Q: The target is an Escherichia coli FimD/PapC N-terminal domain-containing protein: PFLLENGTSVADLSRFERGNHQPAGVYRVDLWRNDEFIGSQDIVFESTTENTGDKSGGLMPCFNQVLLERIGLNSSAFPELAQQQNNKCINLLKAVPDATINFDFAAMRLNITIPQIALLSSAH

The starting design is a 68-residue minibinder: SENARLVAAGLELFEVHRDDFRRSVHGLIYQAVRRELERRHGIRSARKVRTLFAFVHYLLEQDEAAAQ

The predicted pose of the binder on its target:
């Protein structure tokens, strides 16, 4: 490997200093829904150019049906989800416009807010 | 220089933890890098930790490519 040999040039870290270039991949995060801790979860994150805030590292979670069920989403109430069933990642904000997604990369904390009408077992 | 010190810290962590990092998900690597940078080098700045995590991950990608 070019970086591990004697005499190999030392890398310049300037290319890594932007906060929005963290690598896509699987991250173990603390998952919070409506300010309630649900648990630690391995979640696939993808790179995004959308405005996700300056703490996200340039990453957005990739929602699948398992993750939507874990956060308690009433999927049958949202026809847009059926249109996305073949997508690699479900666009939660398109299907549920009042939801929010906030990822704090430094804390490894994913905060999702879901309107009460969108939740299964809303009395729960 | 500050850059040289940070590069050396990142290379050290990569060399020490290479095999463990290869088997870990990104979030566990991040937490390990954060803890080791504080413990070994007194580095607690979130900006520096993020920079060095990206660097270590870059090193892992290059190492995996060379092993193919």

Where do they meet?

A: Binder helices 1 and 3 cover the target's Leu13 and Phe16, using Leu6, Val7, Thr51, Ala54, Phe55 and Tyr58. Binder Tyr30 and Phe53 share a second patch, formed largely by target Pro23, Tyr27, Phe105 and Met108, while a loop pairs with the backbone of target Val26. All structures, and all effects of mutations on binding, are computed rather than measured.

Q: What do the binder mutations R50T and F53V do?

A: They are predicted to be tolerated, and the start remains the running best. Thr50 still meets target Phe105, but Val53 loses the ring's contacts with target Pro23, Tyr27 and Phe105. A new salt bridge from binder Arg47 to target Glu17 may compensate.

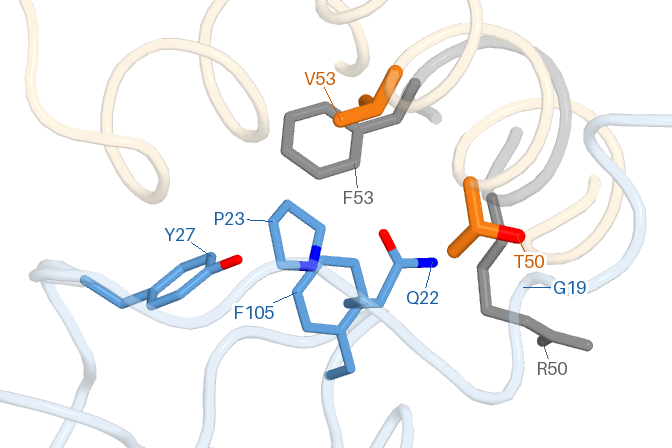
R50T and F53V near target Pro23, Tyr27 and Phe105, with old side chains gray, new ones orange and target residues blue. In every panel, a dashed line is a polar contact in that particular model; the text goes by what most predictions agree on, which may be fewer bonds.

Q: What about L11A?

A: Predicted binding is about the same, so it is not kept. Neither leucine nor alanine at this helix 1 position makes lasting contact with the target.

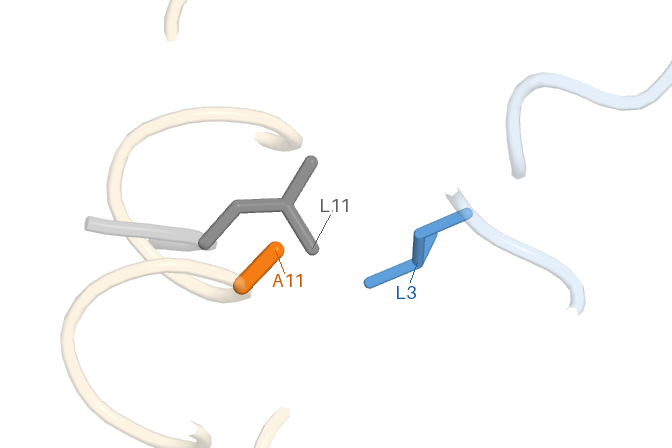
L11A near target Leu3.

Q: How do V25Y, Q31L, R47W and L59F fare?

A: They are expected to reduce affinity. Val25 rested against target Val26, Gln31 and Arg47 only grazed the target, and Leu59 had no stable contact. The variant cannot be placed reliably, so added bulk is only a possible cause.

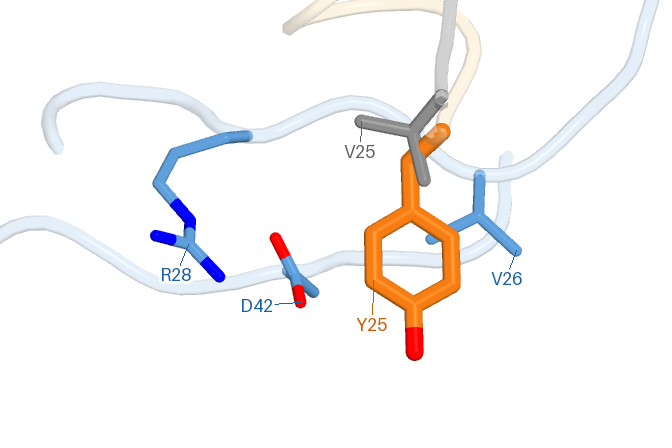
V25Y near target Val26, Arg28 and Asp42.

Q: And N3R alone?

A: It is predicted to be tolerated, without a gain to carry forward. Asn3's hydrogen bond to the backbone of target Leu13 gives way to a salt bridge with target Glu17, apparently an even trade.

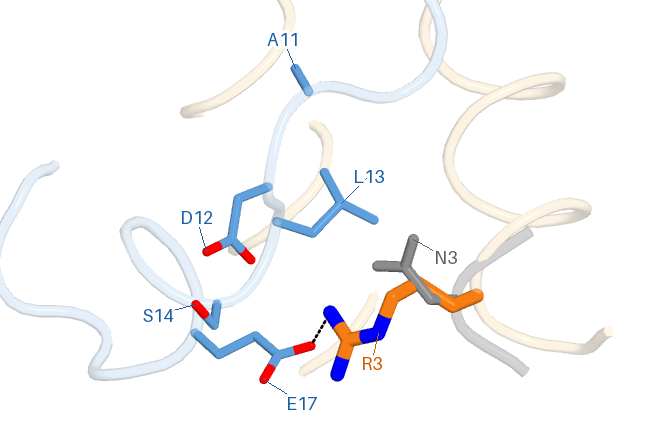
N3R near target Leu13 and Glu17.

Q: What happens with R18K, R47K, L52R and L59E?

A: Binding is predicted to weaken. None of the original residues did more than brush the target, and the new arrangement is uncertain. Replacing two helix 3 leucines with charged residues might unsettle the binder's own fold.

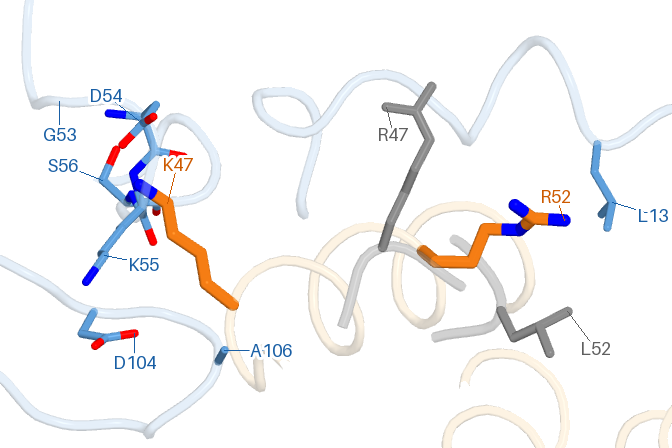
R47K and L52R laid onto the earlier pose, with target Leu13, Asp54 and Asp104.

Q: And N3S, L6A, R47H and Y58K?

A: This set is predicted to be damaging. Asn3 and Leu6 engaged target Leu13, and Tyr58 lay against target Phe2 and Phe16. Lost hydrophobic cover is plausible, though there is no dependable structure to show it.

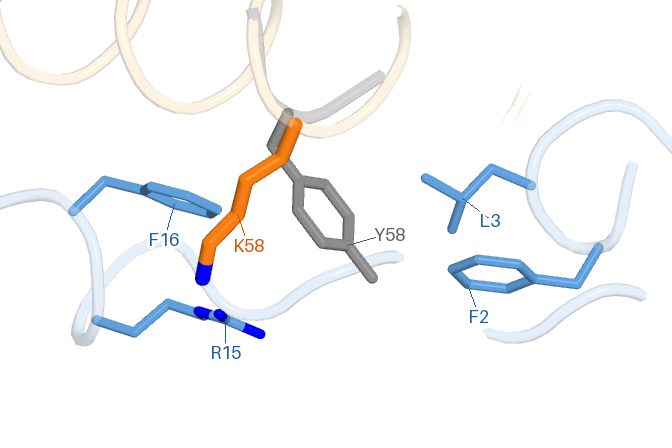
Y58K laid onto the earlier pose, near target Phe2, Arg15 and Phe16.

Q: What does Y30D with L59I give?

A: The pair is expected to reduce affinity, and leaves the binding geometry unclear. Tyr30 lay across target Phe105, Ala106 and Met108, a nonpolar surface that probably suits a short, charged aspartate poorly. Leu59 had no lasting contact, but its mutation may contribute.

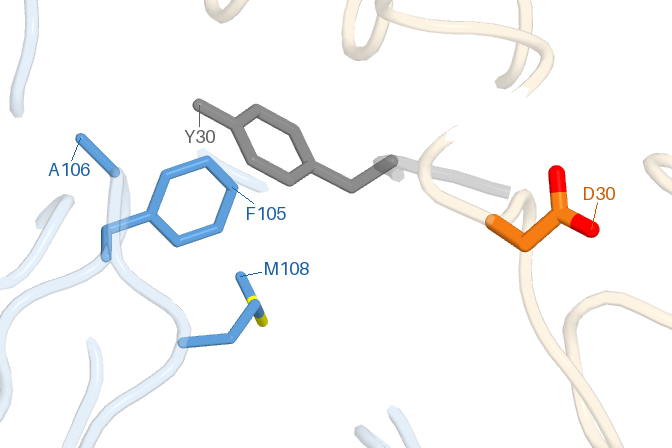
Y30D laid onto the earlier pose, near target Phe105, Ala106 and Met108.

Q: How about Q31D, F53Y, H57R and Y58R?

A: These are predicted to weaken binding, so the start is still the running best. Phe53 and His57 met target Pro23, and Tyr58 met target Phe2 and Phe16. New charges may fit these nonpolar partners badly, but the variant's placement is too uncertain to say.

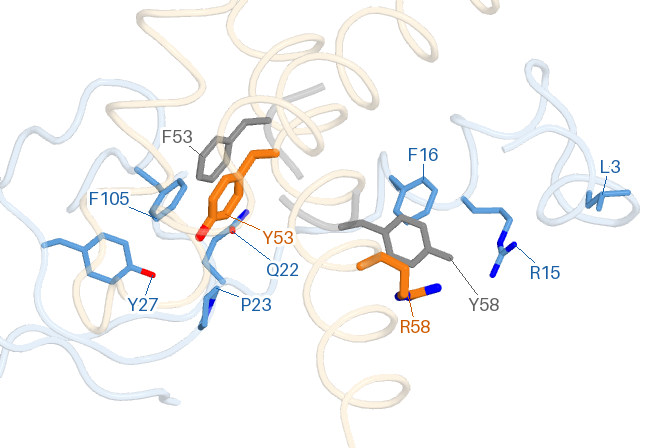
F53Y and Y58R near target Phe16, Pro23, Tyr27 and Phe105.

Q: What comes of H17F, H41F, S45D and F53W?

A: This design is predicted to be advantageous and becomes the running best. Trp53 retains the contacts with target Pro23, Tyr27 and Phe105 and adds a hydrogen bond to that tyrosine, which phenylalanine's ring cannot offer. Backbone pairing with target Val26 moves from binder His26 to Gly27, and binder Leu28 and Tyr30 reach target Tyr27. The other mutated residues stay off the interface, making Trp53 the likeliest contributor, though it is not isolated.

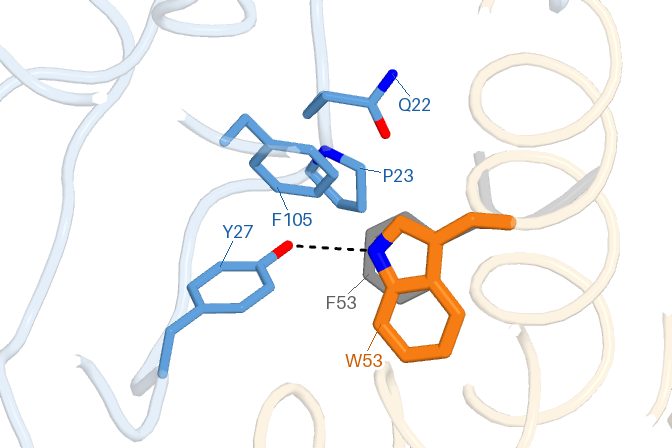
F53W near target Pro23, Tyr27 and Phe105.

Q: On that background, what do R50N and L52N do?

A: They are expected to reduce affinity sharply, with no trustworthy pose. Arg50 leaned on target Gln22 and hydrogen-bonded to it through its own backbone. Leu52 only skimmed target Leu13, so its role may lie within the binder's fold.

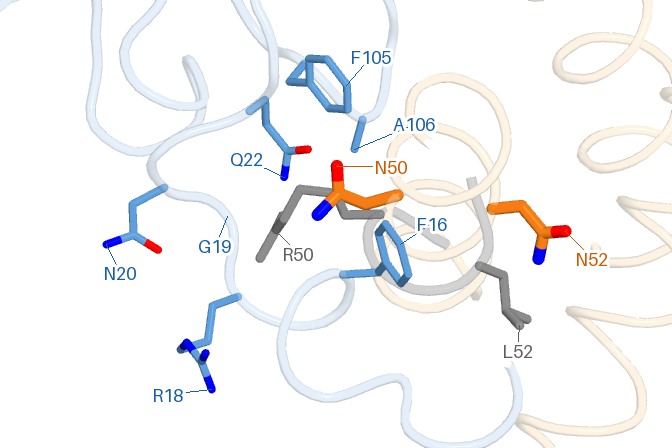
R50N and L52N with target Phe16, Gln22 and Phe105.

Q: And F55M with H57L?

A: The pair is predicted to be damaging. Met55 keeps target Phe16 but exchanges target Leu13 for Val10, while Leu57 still meets target Pro23. The binder's loop also loses contacts with target Val26 and Arg28, including the backbone pairing, so the cost may extend beyond the mutated sites.

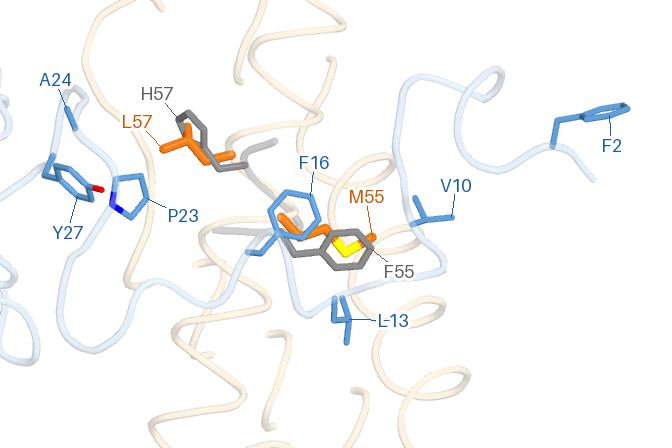
F55M and H57L near target Val10, Leu13, Phe16 and Pro23.

Q: What about V25A and Q62E?

A: They are expected to enhance affinity, and both join the running best. Ala25 only grazes target Val26, where valine sat more closely, and position 62 has no stable contact either way. The contacts do not explain the gain.

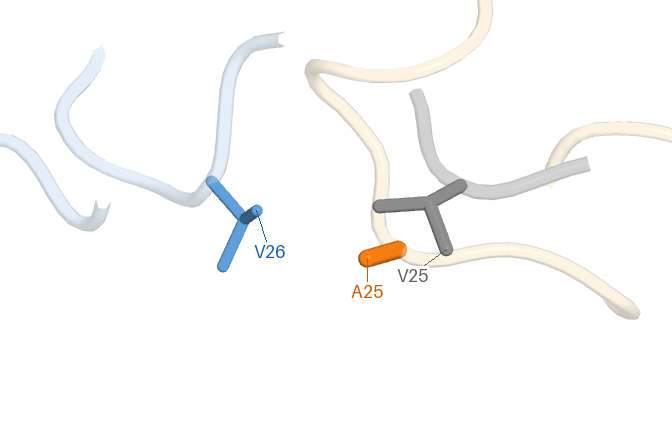
V25A beside target Val26.

Q: How do Y30V and L59M fare?

A: Binding is predicted to weaken greatly. By now Tyr30 touches target Tyr27, Phe105, Ala106 and Met108 and hydrogen-bonds to that alanine's backbone, while Leu59 meets target Phe2. Valine lacks the ring's reach and hydroxyl, a plausible cause, although the variant has no reliable placement.

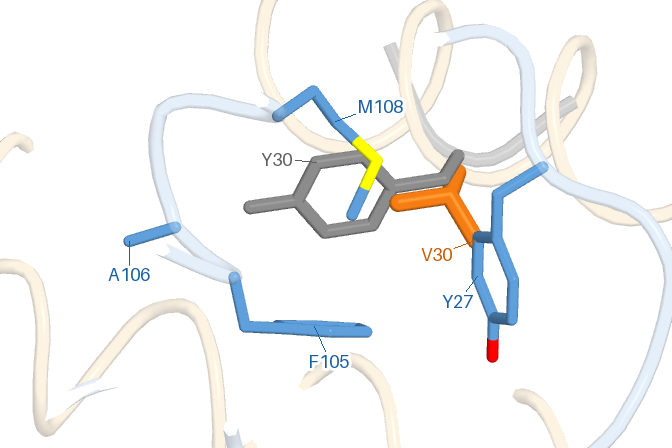
Y30V laid onto the earlier pose, near target Tyr27, Phe105, Ala106 and Met108.

Q: What does N3Q do?

A: It is expected to reduce affinity. Asn3 here only brushes target Ala11 and Leu13, whereas the longer glutamine settles against that leucine. The added contact leaves the loss unexplained.

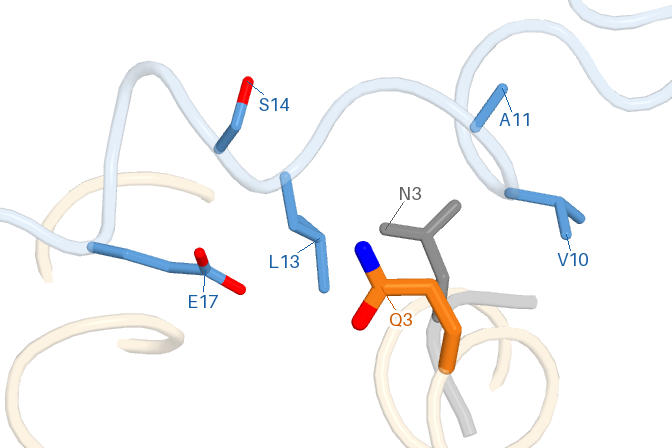
N3Q near target Ala11 and Leu13.

Q: And F55S with Y58F?

A: This design is predicted to be severely damaging. Ser55 still touches target Phe16 but loses target Leu13, while Phe58 keeps the tyrosine's partners and adds target Leu4. Binder Tyr30 loses its hydrogen bond, and binder Leu11 and Gln31 lose contacts too. Both replacements of Phe55 give up target Leu13, suggesting that its ring is needed to span the patch.

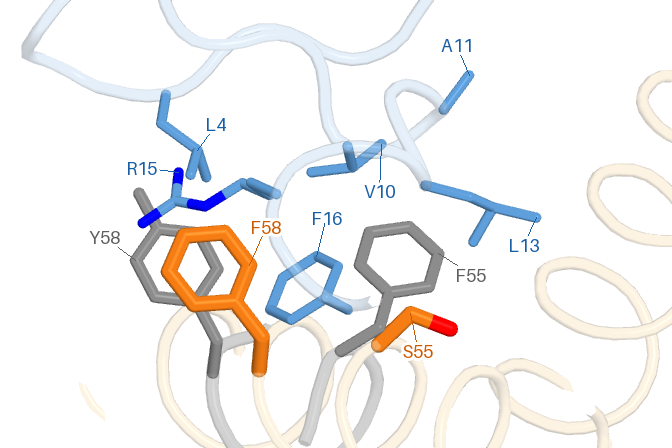
F55S and Y58F near target Leu4, Leu13, Arg15 and Phe16.

Q: What happens with Q31N?

A: It is predicted to strengthen binding greatly, giving a new running best. Gln31 rested on target Met108; asparagine, one methylene shorter, instead hydrogen-bonds to the backbone of target Arg28. That bond to the strand seems to outweigh lost contacts with target Phe2, Arg15 and Gln22.

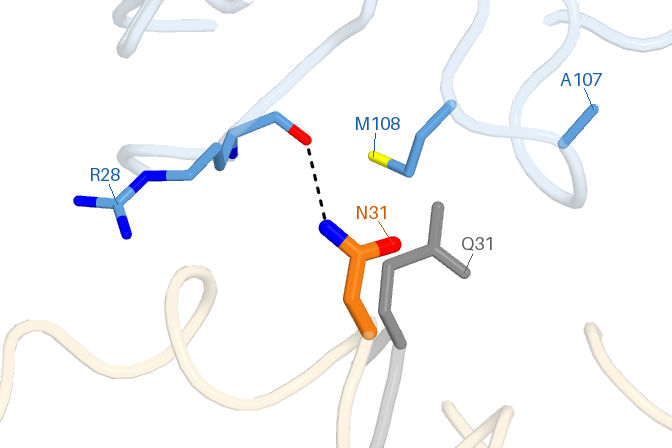
Q31N near target Arg28 and Met108.

Q: How about L11I and I29S?

A: Together they are predicted to be advantageous, and both are carried forward. Neither old residue had a lasting contact, but Ile11 reaches target Leu4 and Ser29 skims target Val26. The pose shifts: binder Tyr30 pairs backbones with target Val26, binder His26 meets target Val44, and binder Arg50 hydrogen-bonds to the backbone of target Glu17, while binder Leu28 loses packing. The gain may come from this overall reseating.

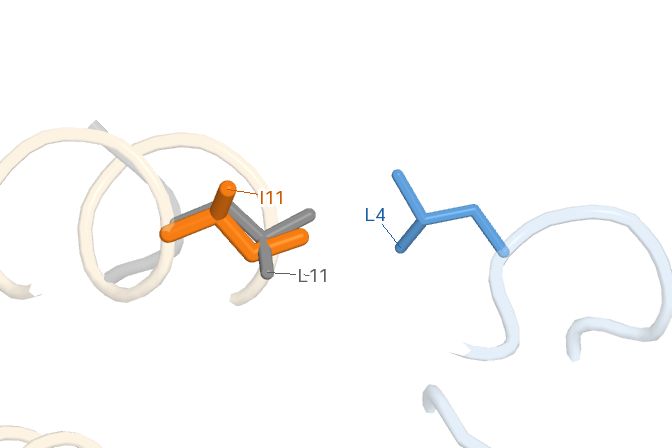
L11I near target Leu4, with the old binder laid onto the new pose.

Q: What do I11L, F14L, L28H and N31D give?

A: They are expected to reduce affinity substantially. Positions 11 and 14 let go of target Leu4 and Phe2, and position 28 loses its backbone pairing with target Val26. Asp31 touches target Arg28 without the backbone hydrogen bond, perhaps because aspartate lacks asparagine's donor group. Any of these losses could matter.

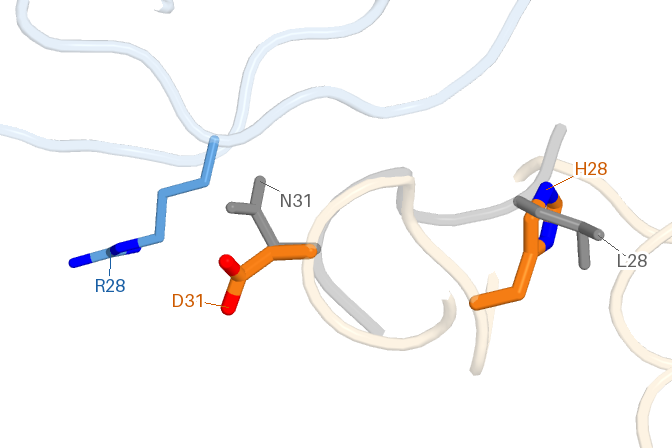
L28H and N31D near target Arg28, with the old binder laid onto the new pose.

Q: And R50N with Y58D?

A: The pair is predicted to be tolerated, and the running best stands. Asn50 keeps target Phe105 but loses target Glu17 and Gln22. Asp58 still touches target Phe16 and adds a possibly compensating salt bridge to target Arg15. This hints that L52N drove the earlier loss alongside R50N, though the backgrounds differ.

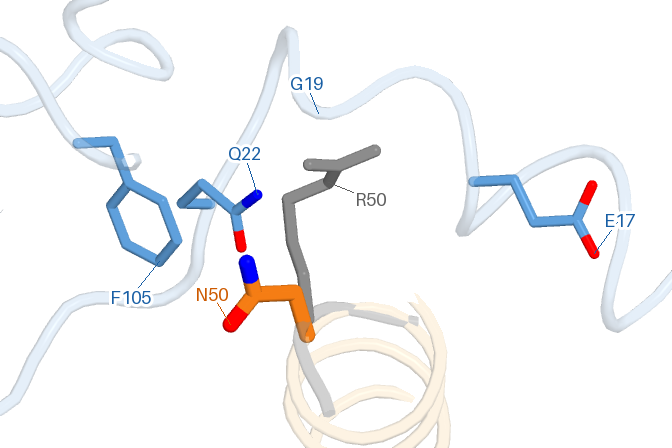
R50N near target Glu17, Gln22 and Phe105.

Q: Which design is best overall?

A: The one carrying L11I, H17F, V25A, I29S, Q31N, H41F, S45D, F53W and Q62E. It has a confidently modelled interface and is predicted to bind far better than the start: SENARLVAAGIELFEVFRDDFRRSAHGLSYNAVRRELERRFGIRDARKVRTLWAFVHYLLEEDEAAAQ

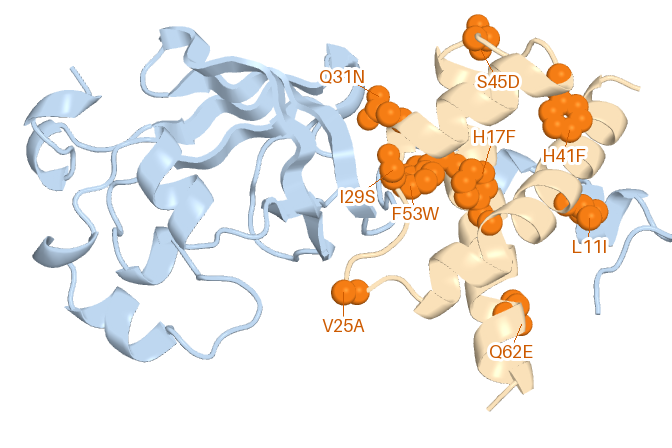
The final complex, with the target pale blue, the binder pale orange and side chains that differ from the start as orange spheres.

Q: What does this target want from a binder?

A: The predictions favor nonpolar cover for target Leu13 and Phe16, supplied by binder Leu6, Val7, Ala54 and Phe55 with help from Thr51. Binder Ile11 and Phe14 extend that cover to target Leu4 and Phe2. Around target Pro23, Tyr27, Phe105 and Met108, they favor the binder's aromatic Tyr30 and Trp53, although valine at 53 is tolerated in one early pair. Along the target's strand, they favor backbone pairing from binder positions 28 and 30 to target Val26, and a short amide at 31 bonding to the backbone of target Arg28, the only gain traced to a single mutation.

Binder positions 3, 50 and 58 accept some polar replacements, including charges that complement target Glu17 or Arg15, but glutamine at 3 is disfavored. The predictions also argue against small residues at 30, losing the ring at 55, positive charge at 58, aspartate at 31 and polar replacements for Leu52, though each of these warnings rests on designs with several mutations.